# Reshaping a nanobody against a RelE/ParE family toxin

The target was a RelE/ParE family toxin from a type II toxin-antitoxin system of Gammaproteobacteria, possibly a single domain of it. The site spanned a strand, a short loop and the adjoining helices, mixing hydrophobic side chains with charged and polar ones.

Target sequence: MTRYRTEYTKRFVKEFKKIDTVHQRVIQKYIEAHINNALNPRLTGKILKGDKAEFIRWRIGDYRLIATIEDDKLLVIALSVGHRKDVYKKF

Starting nanobody: QVQLVESGGGLVQAGGSLRLSCAASGRTDVILGVGWFRQAPGKEREIVGAINFITDSIYYADSVRGRVTISRDYAQNTVYLQMNSLKPEDTAVYYCAASTGLPLEVPRRPEDYNYWGQGTQVTVSS

Predicted structure:
Amino acid sequence: MTRYRTEYTKRFVKEFKKIDTVHQRVIQKYIEAHINNALNPRLTGKILKGDKAEFIRWRIGDYRLIATIEDDKLLVIALSVGHRKDVYKKF
Amino acid sequence: QVQLVESGGGLVQAGGSLRLSCAASGRTDVILGVGWFRQAPGKEREIVGAINFITDSIYYADSVRGRVTISRDYAQNTVYLQMNSLKPEDTAVYYCAASTGLPLEVPRRPEDYNYWGQGTQVTVSS
């Protein structure tokens, strides 16, 4: 079976490191359950609207994870993570 | 892809020191952890130590605690394993490995690592 792997950008890692350890664990567990090694990572995500339709986001409590997907490489590129109040400011 | 090349192995007398290097090339920006493993003849590959790039946490196996130090050179994309007070039982092929996962704890198992070097021989004589 073909599964998607996940890579994390420098921006993602920088943002992730600013999150407290309790929420880091919640986010990491969500990624491993629903995104990384998934047969269909889109199943639990939502494609953004309008001119941002190349992006998909996952809702993890009050946090959001934004990515692009490269289906030809079976790859999810995690671009950004942050609190729902902040994460969309740059997208 | 990621390529890893170990260097710094060789023959050393017991009580001596060696510094092993793990130089990464290719898509090094996706590396979020590095581990050092070793395998002696007839034995299973075992962890020596590892560093988590997210948390900066370092793990050392009990068999080497107090004798080894892991450090990084960010500019050269290199991770080092400094080994001191070497013993004949440290004789093995030493491997570096890289993880691209998002670990919160230091990964300790070989299956936690996505890329592997070819290995460098360390031989400690009496």
């Amino acid at each position: 079976m073909t599964r998607y792997r996940t890579e994390y950008t420098k921006r993602f890692v920088k943002e992730f490191k600013k999150i407290d350890t309790v929420h880091q664990r919640v986010i990491q567990k969500y990624i491993e359950a629903h995104i990384n090694n998934a047969l269909n990572p889109r199943l639990t995500g939502k494609i953004l609207k309008g001119d941002k339709a190349e992006f998909i986001r996952w809702r993890i409590g009050d946090y959001r994870l934004i990515a692009t997907i490269e289906d030809d490489k079976l790859l999810v590129i995690a671009l950004s993570v942050g609190h729902r109040k902040d994460v969309y400011k740059k997208f | 892809q990621v390529q890893l090349v170990e260097s710094g192995g060789g023959l050393v007398q017991a009580g001596g020191s060696l510094r092993l290097s793990c130089a990464a090339s290719g898509r090094t920006d996706v590396i979020l952890g590095v581990g050092w493993f070793r395998q002696a003849p007839g034995k299973e590959r075992e962890i020596v130590g590892a560093i988590n790039f997210i948390t900066d946490s370092i793990y050392y196996a009990d068999s080497v605690r107090g004798r080894v130090t892991i450090s990084r050179d960010y500019a050269q994309n290199t991770v080092y394993l400094q080994m001191n007070s070497l013993k004949p039982e440290d004789t093995a092929v030493y491997y570096c490995a890289a993880s691209t996962g998002l670990p919160l704890e230091v990964p300790r198992r070989p299956e936690d690592y996505n890329y592997w070097g070819q290995g460098t021989q360390v031989t400690v004589s009496s």

Every structure and binding effect here was computed, and none was measured. Numbering is sequential along each chain, without an antibody scheme, and residues belong to the nanobody unless assigned to the target.

Initially, in CDR1, R27 formed a salt bridge with target E7, V30 rested on that glutamate, and L32 lay against target Y8 and V13. In CDR2, I54 met target K17. In CDR3, L102 contacted target Y8, F12 and F16, while L104 covered target F16, Q24, R25 and Q28.

## D to V at position 29, G to S at position 33

D29 grazed target Y8 and K10, and G33 had no lasting contact. The mutant was a better predicted binder and became the current lead. V29 settled on target E7, V30 shifted to target T9 and K10, and the R27 salt bridge disappeared. Either change could have been responsible.

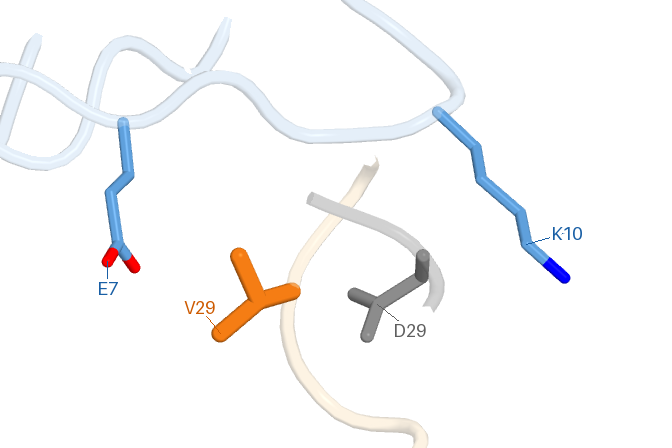
D to V at position 29 near target E7 and K10, with the old side chain gray, the new orange and the target blue. Only one of the repeated predictions is pictured each time, with dashes for its possible hydrogen bonds; the discussion ignores those that don't recur across predictions.

## T to K at position 100, G to L at position 101

T100 skimmed the target strand from T6 to Y8, and G101 brushed that tyrosine. This pair made a far poorer predicted binder, with no reliable placement on the target. Perhaps the space beside the strand could not take the added bulk.

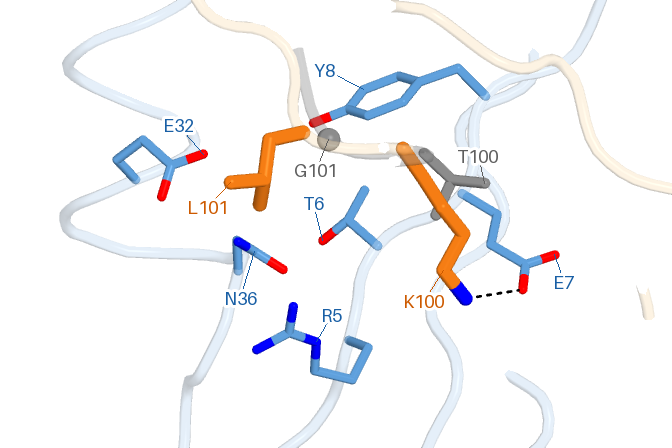
T to K at position 100 and G to L at position 101, near target T6, E7 and Y8.

## V to D at position 29

V29 leaned on target E7. Restoring aspartate left predicted binding about level, and the current lead kept valine. R27 and V30 returned to target E7, so the two arrangements seemed comparable. That pointed to S33 for the earlier gain, although it had no steady contact to explain it.

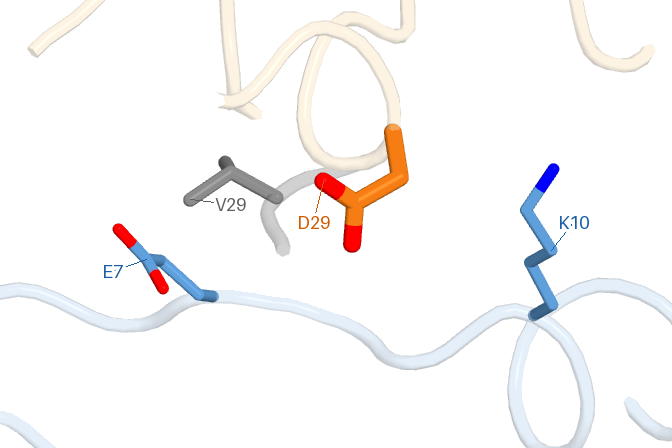
V to D at position 29, near target E7 and K10.

## T to V at position 100, G to S at position 101

Both old residues sat lightly against the target strand. The result was a better predicted binder, and both changes were kept. Their own contacts stayed faint, but L102 gained packing against target Q28 while L104 left target Q24. Together they may have adjusted how CDR3 sat.

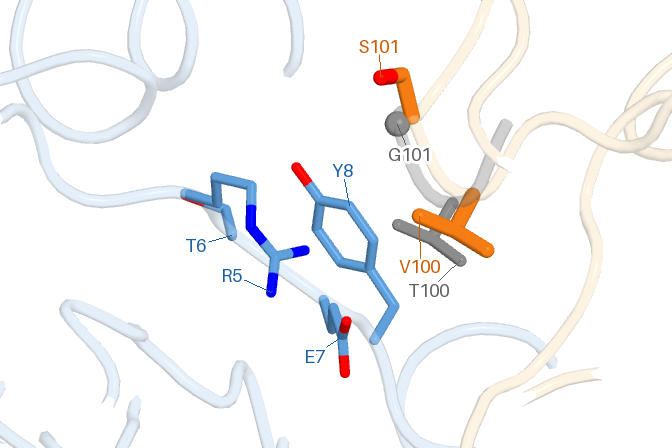
T to V at position 100 and G to S at position 101, near target T6, E7 and Y8.

## S to A at position 101, L to F at position 102

S101 grazed target Y8. L102 nestled among target Y8, F12, F16 and Q28, with a backbone hydrogen bond to the glutamine. The mutant proved a much poorer predicted binder. A101 made only glancing contacts and F102 held none steadily, suggesting that the ring did not fit where leucine had.

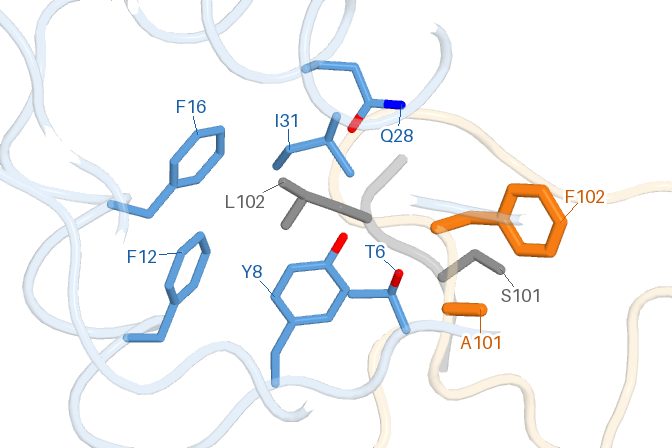
L to F at position 102 and S to A at position 101, near target Y8, F12, F16 and Q28.

## L to Y at position 102, L to R at position 104

L102 occupied the target's aromatic patch, and L104 lay along target R25 and Q28. Replacing both gave a far poorer predicted binder. Y102 moved to target E32, and R104 hydrogen-bonded to target Q24 but approached the positive target R25. Lost packing and charge repulsion could both have contributed.

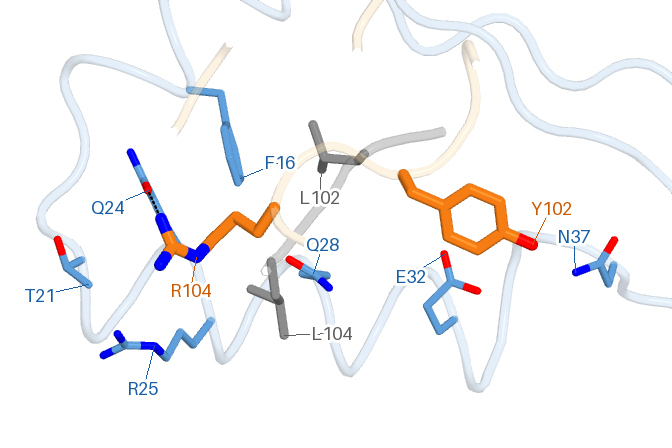
L to R at position 104 and L to Y at position 102, near target Q24, R25 and E32.

## S to G at position 33, V to T at position 100

S33 had no persistent target contact, and V100 only skimmed the strand. The double reversion was a poorer predicted binder. Contacts at both positions were unchanged, but L102 lost its backbone hydrogen bond to target Q28, hinting at an indirect effect on loop shape.

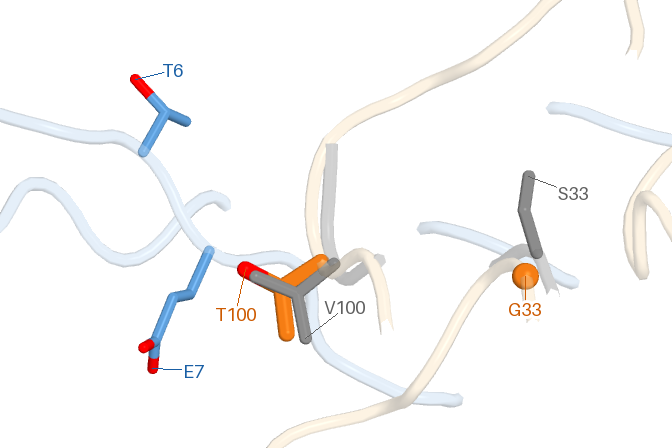
V to T at position 100 and S to G at position 33, with target T6 and E7.

## V to S at position 29, S to G at position 101

V29 rested on target E7, and S101 brushed target Y8. A poorer predicted binder resulted. The R27 salt bridge returned and L104 gained packing, but V30 left target T9 and K10, and F53 lost a backbone hydrogen bond to target K17. Since position 29 had tolerated aspartate, glycine's flexibility was the likelier cause.

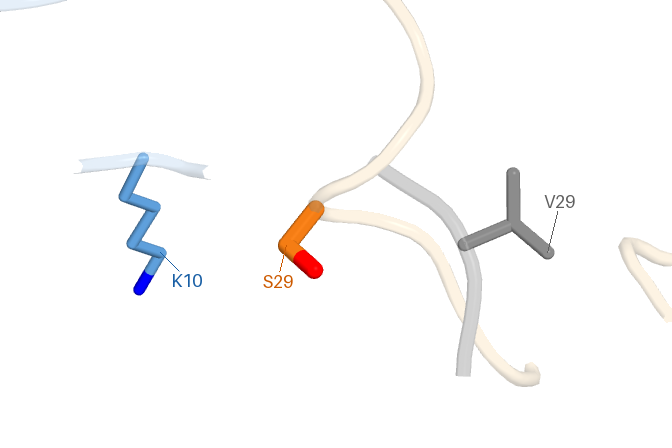
V to S at position 29 near target K10, with the old binder overlaid on the new pose.

## F to L at position 53, I to T at position 54

F53 made its backbone bond to target K17, and I54 now lay against target F16. This mutant was a poorer predicted binder than the current lead. Both replacements scarcely reached the target, and L102 lost its hydrogen bond. Polar threonine may have suited the aromatic surface less well.

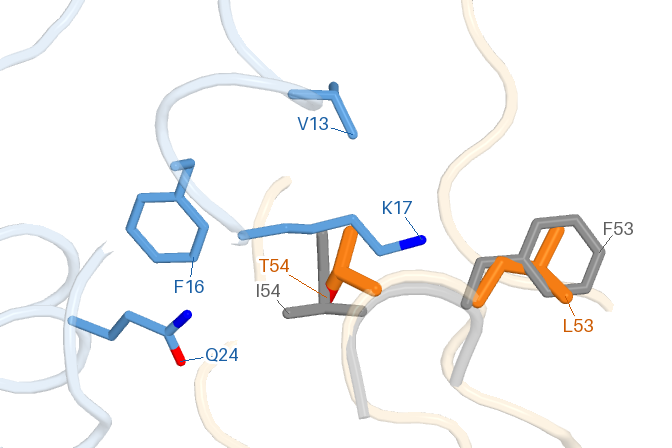
I to T at position 54 and F to L at position 53, near target V13, F16 and K17.

## P to K at position 103

P103 had no stable contact with the target. Lysine made a better predicted binder, which became the current lead. K103 also stayed clear of the target, but neighboring L104 gained packing against target F16 and Q24. Removing proline's backbone constraint plausibly let that leucine settle in.

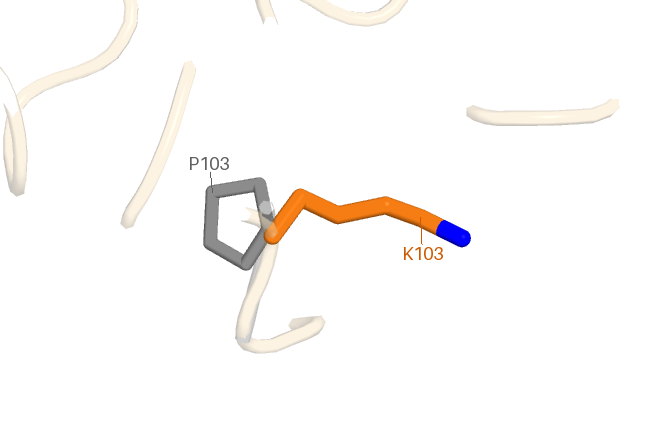
P to K at position 103, with no target residue close enough to draw.

## V to E at position 29, I to K at position 54

V29 contacted target E7, and I54 contacted target F16. The charged pair yielded a much poorer predicted binder that could not be placed with confidence. Repulsion was plausible at either position, with glutamate near target E7 and lysine near target K17.

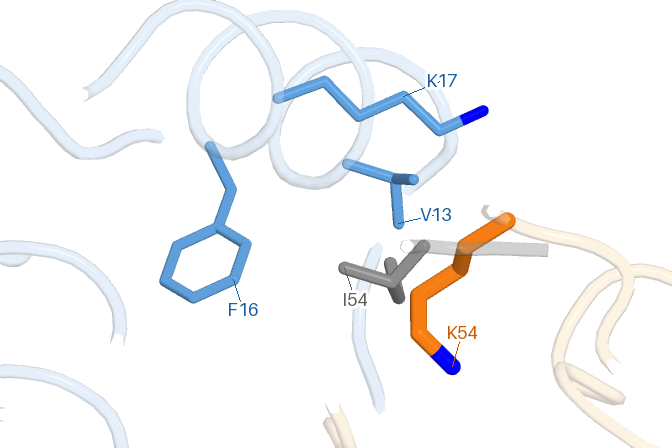
I to K at position 54, near target V13, F16 and K17.

## L to P at position 32, D to A at position 56

L32 bridged target Y8 and V13, while D56 grazed target K17. The mutant was a far poorer predicted binder. Neither replacement held a contact, and both CDR3 leucines lost target Q28. Proline probably removed useful packing and distorted CDR1, though it was not tested alone.

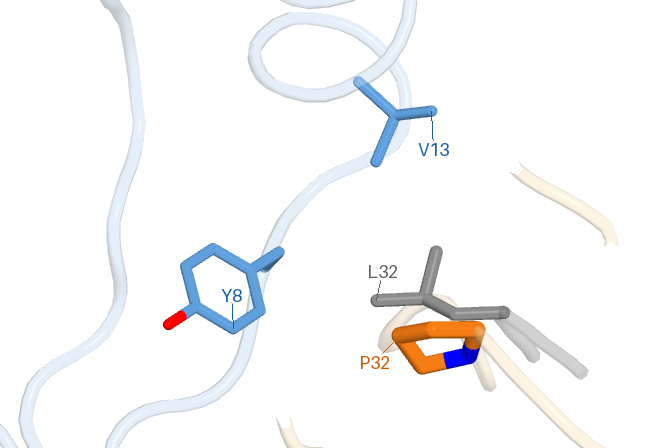
L to P at position 32, near target Y8 and V13.

## F to I at position 53, L to R at position 104

F53 hydrogen-bonded to target K17, and L104 spanned target F16, Q24, R25 and Q28. These changes produced a much poorer predicted binder. The F53 bond vanished, and positions 54 and 104 both lost target F16. Arginine again bonded to target Q24 while sitting near target R25, probably an unfavorable trade.

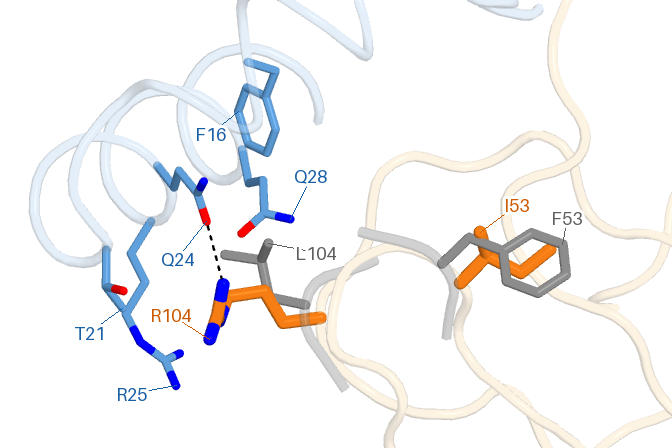
L to R at position 104 and F to I at position 53, with target F16, Q24, R25 and Q28.

## L to Y at position 102

L102 sat among target Y8, F12, F16 and Q28. Tyrosine alone was enough to make a far poorer predicted binder, and no dependable pose emerged. Although aromatic itself, this patch apparently favored a compact aliphatic partner over another ring.

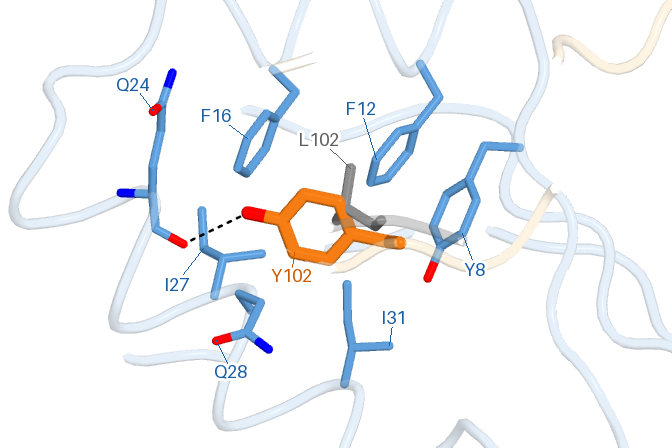
L to Y at position 102, near target Y8, F12, F16 and Q28.

## R to I at position 27, Y to F at position 115

R27 no longer held a target contact, and Y115 in CDR3 only brushed target E7. The mutant was a comparable predicted binder and was not kept. Neither new residue engaged the target, consistent with both positions being peripheral.

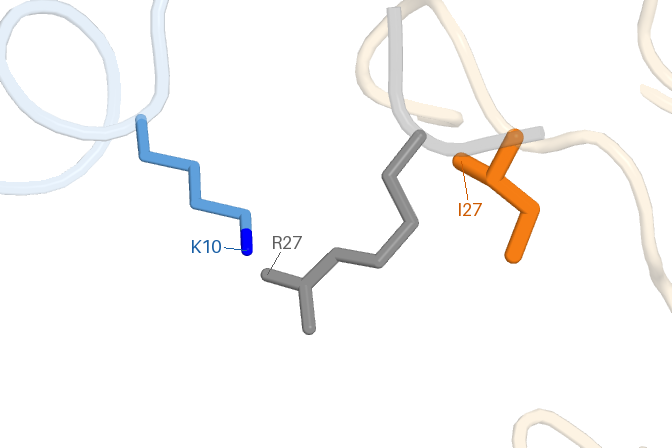
R to I at position 27, with target K10.

## S to A at position 33, I to V at position 54

S33 lacked steady contacts, while I54 leaned on target F16. Predicted binding hardly moved, and the current lead stood. A33 remained uninvolved and V54 kept the packing, so a smaller branched hydrophobic residue seemed sufficient.

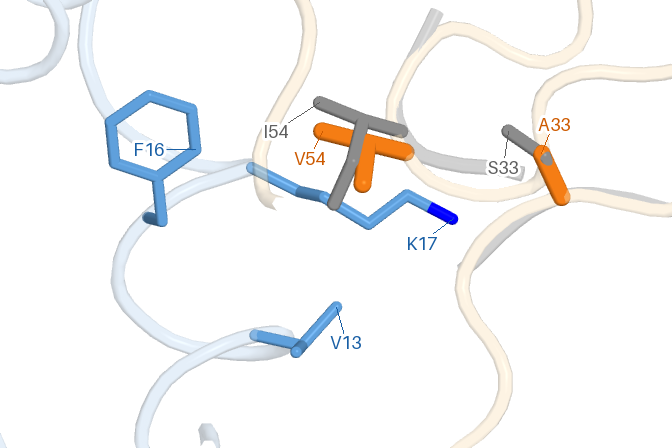
I to V at position 54 and S to A at position 33, with target V13, F16 and K17.

## F to I at position 53, D to Y at position 56

Both old residues met target K17, F53 through a backbone hydrogen bond and D56 only faintly. The pair gave a poorer predicted binder. Y56 bonded to that lysine and I54 packed against it, but the bond from position 53 was lost, as in every mutant replacing F53. The ring may have helped position the backbone.

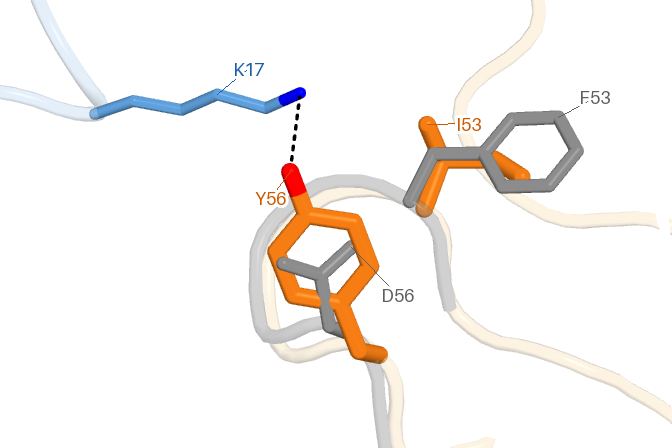
F to I at position 53 and D to Y at position 56, near target K17.

## The final design and what the target favors

The best design, a far better predicted binder than the start with a confidently modelled interface, carried D to V at position 29, G to S at 33, T to V at 100, G to S at 101 and P to K at 103.

Final nanobody: QVQLVESGGGLVQAGGSLRLSCAASGRTVVILSVGWFRQAPGKEREIVGAINFITDSIYYADSVRGRVTISRDYAQNTVYLQMNSLKPEDTAVYYCAASVSLKLEVPRRPEDYNYWGQGTQVTVSS

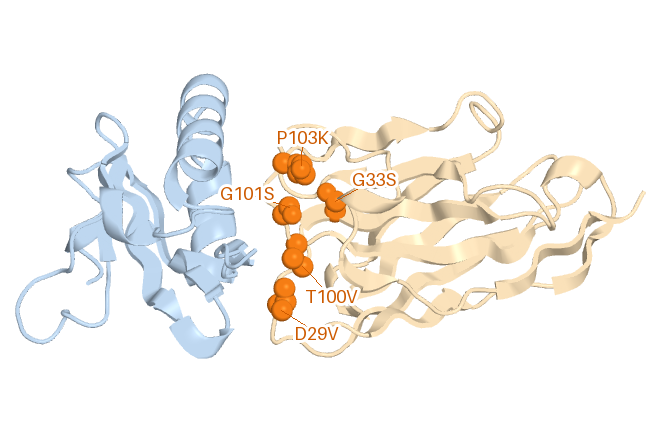
The final complex, with the target pale blue, the binder pale orange and the changed side chains as orange spheres.

The predictions favored aliphatic side chains on the target's hydrophobic surface: L102 against target Y8, F12 and F16, L104 along target F16, Q24, R25 and Q28, L32 on target Y8 and V13, and isoleucine or valine at 54 on target F16. Backbone hydrogen bonds from F53 to target K17 and from L102 to target Q28 accompanied this packing, with V29 and V30 covering the edge.

They also favored supporting residues with little direct contact: serine or alanine at 33, valine and serine at 100 and 101, and lysine over proline at 103. They disfavored tyrosine at 102 and, on the evidence of paired changes only, phenylalanine there, bulk at 100 and 101, proline at 32, replacing F53, and like charges near target E7, K17 or R25.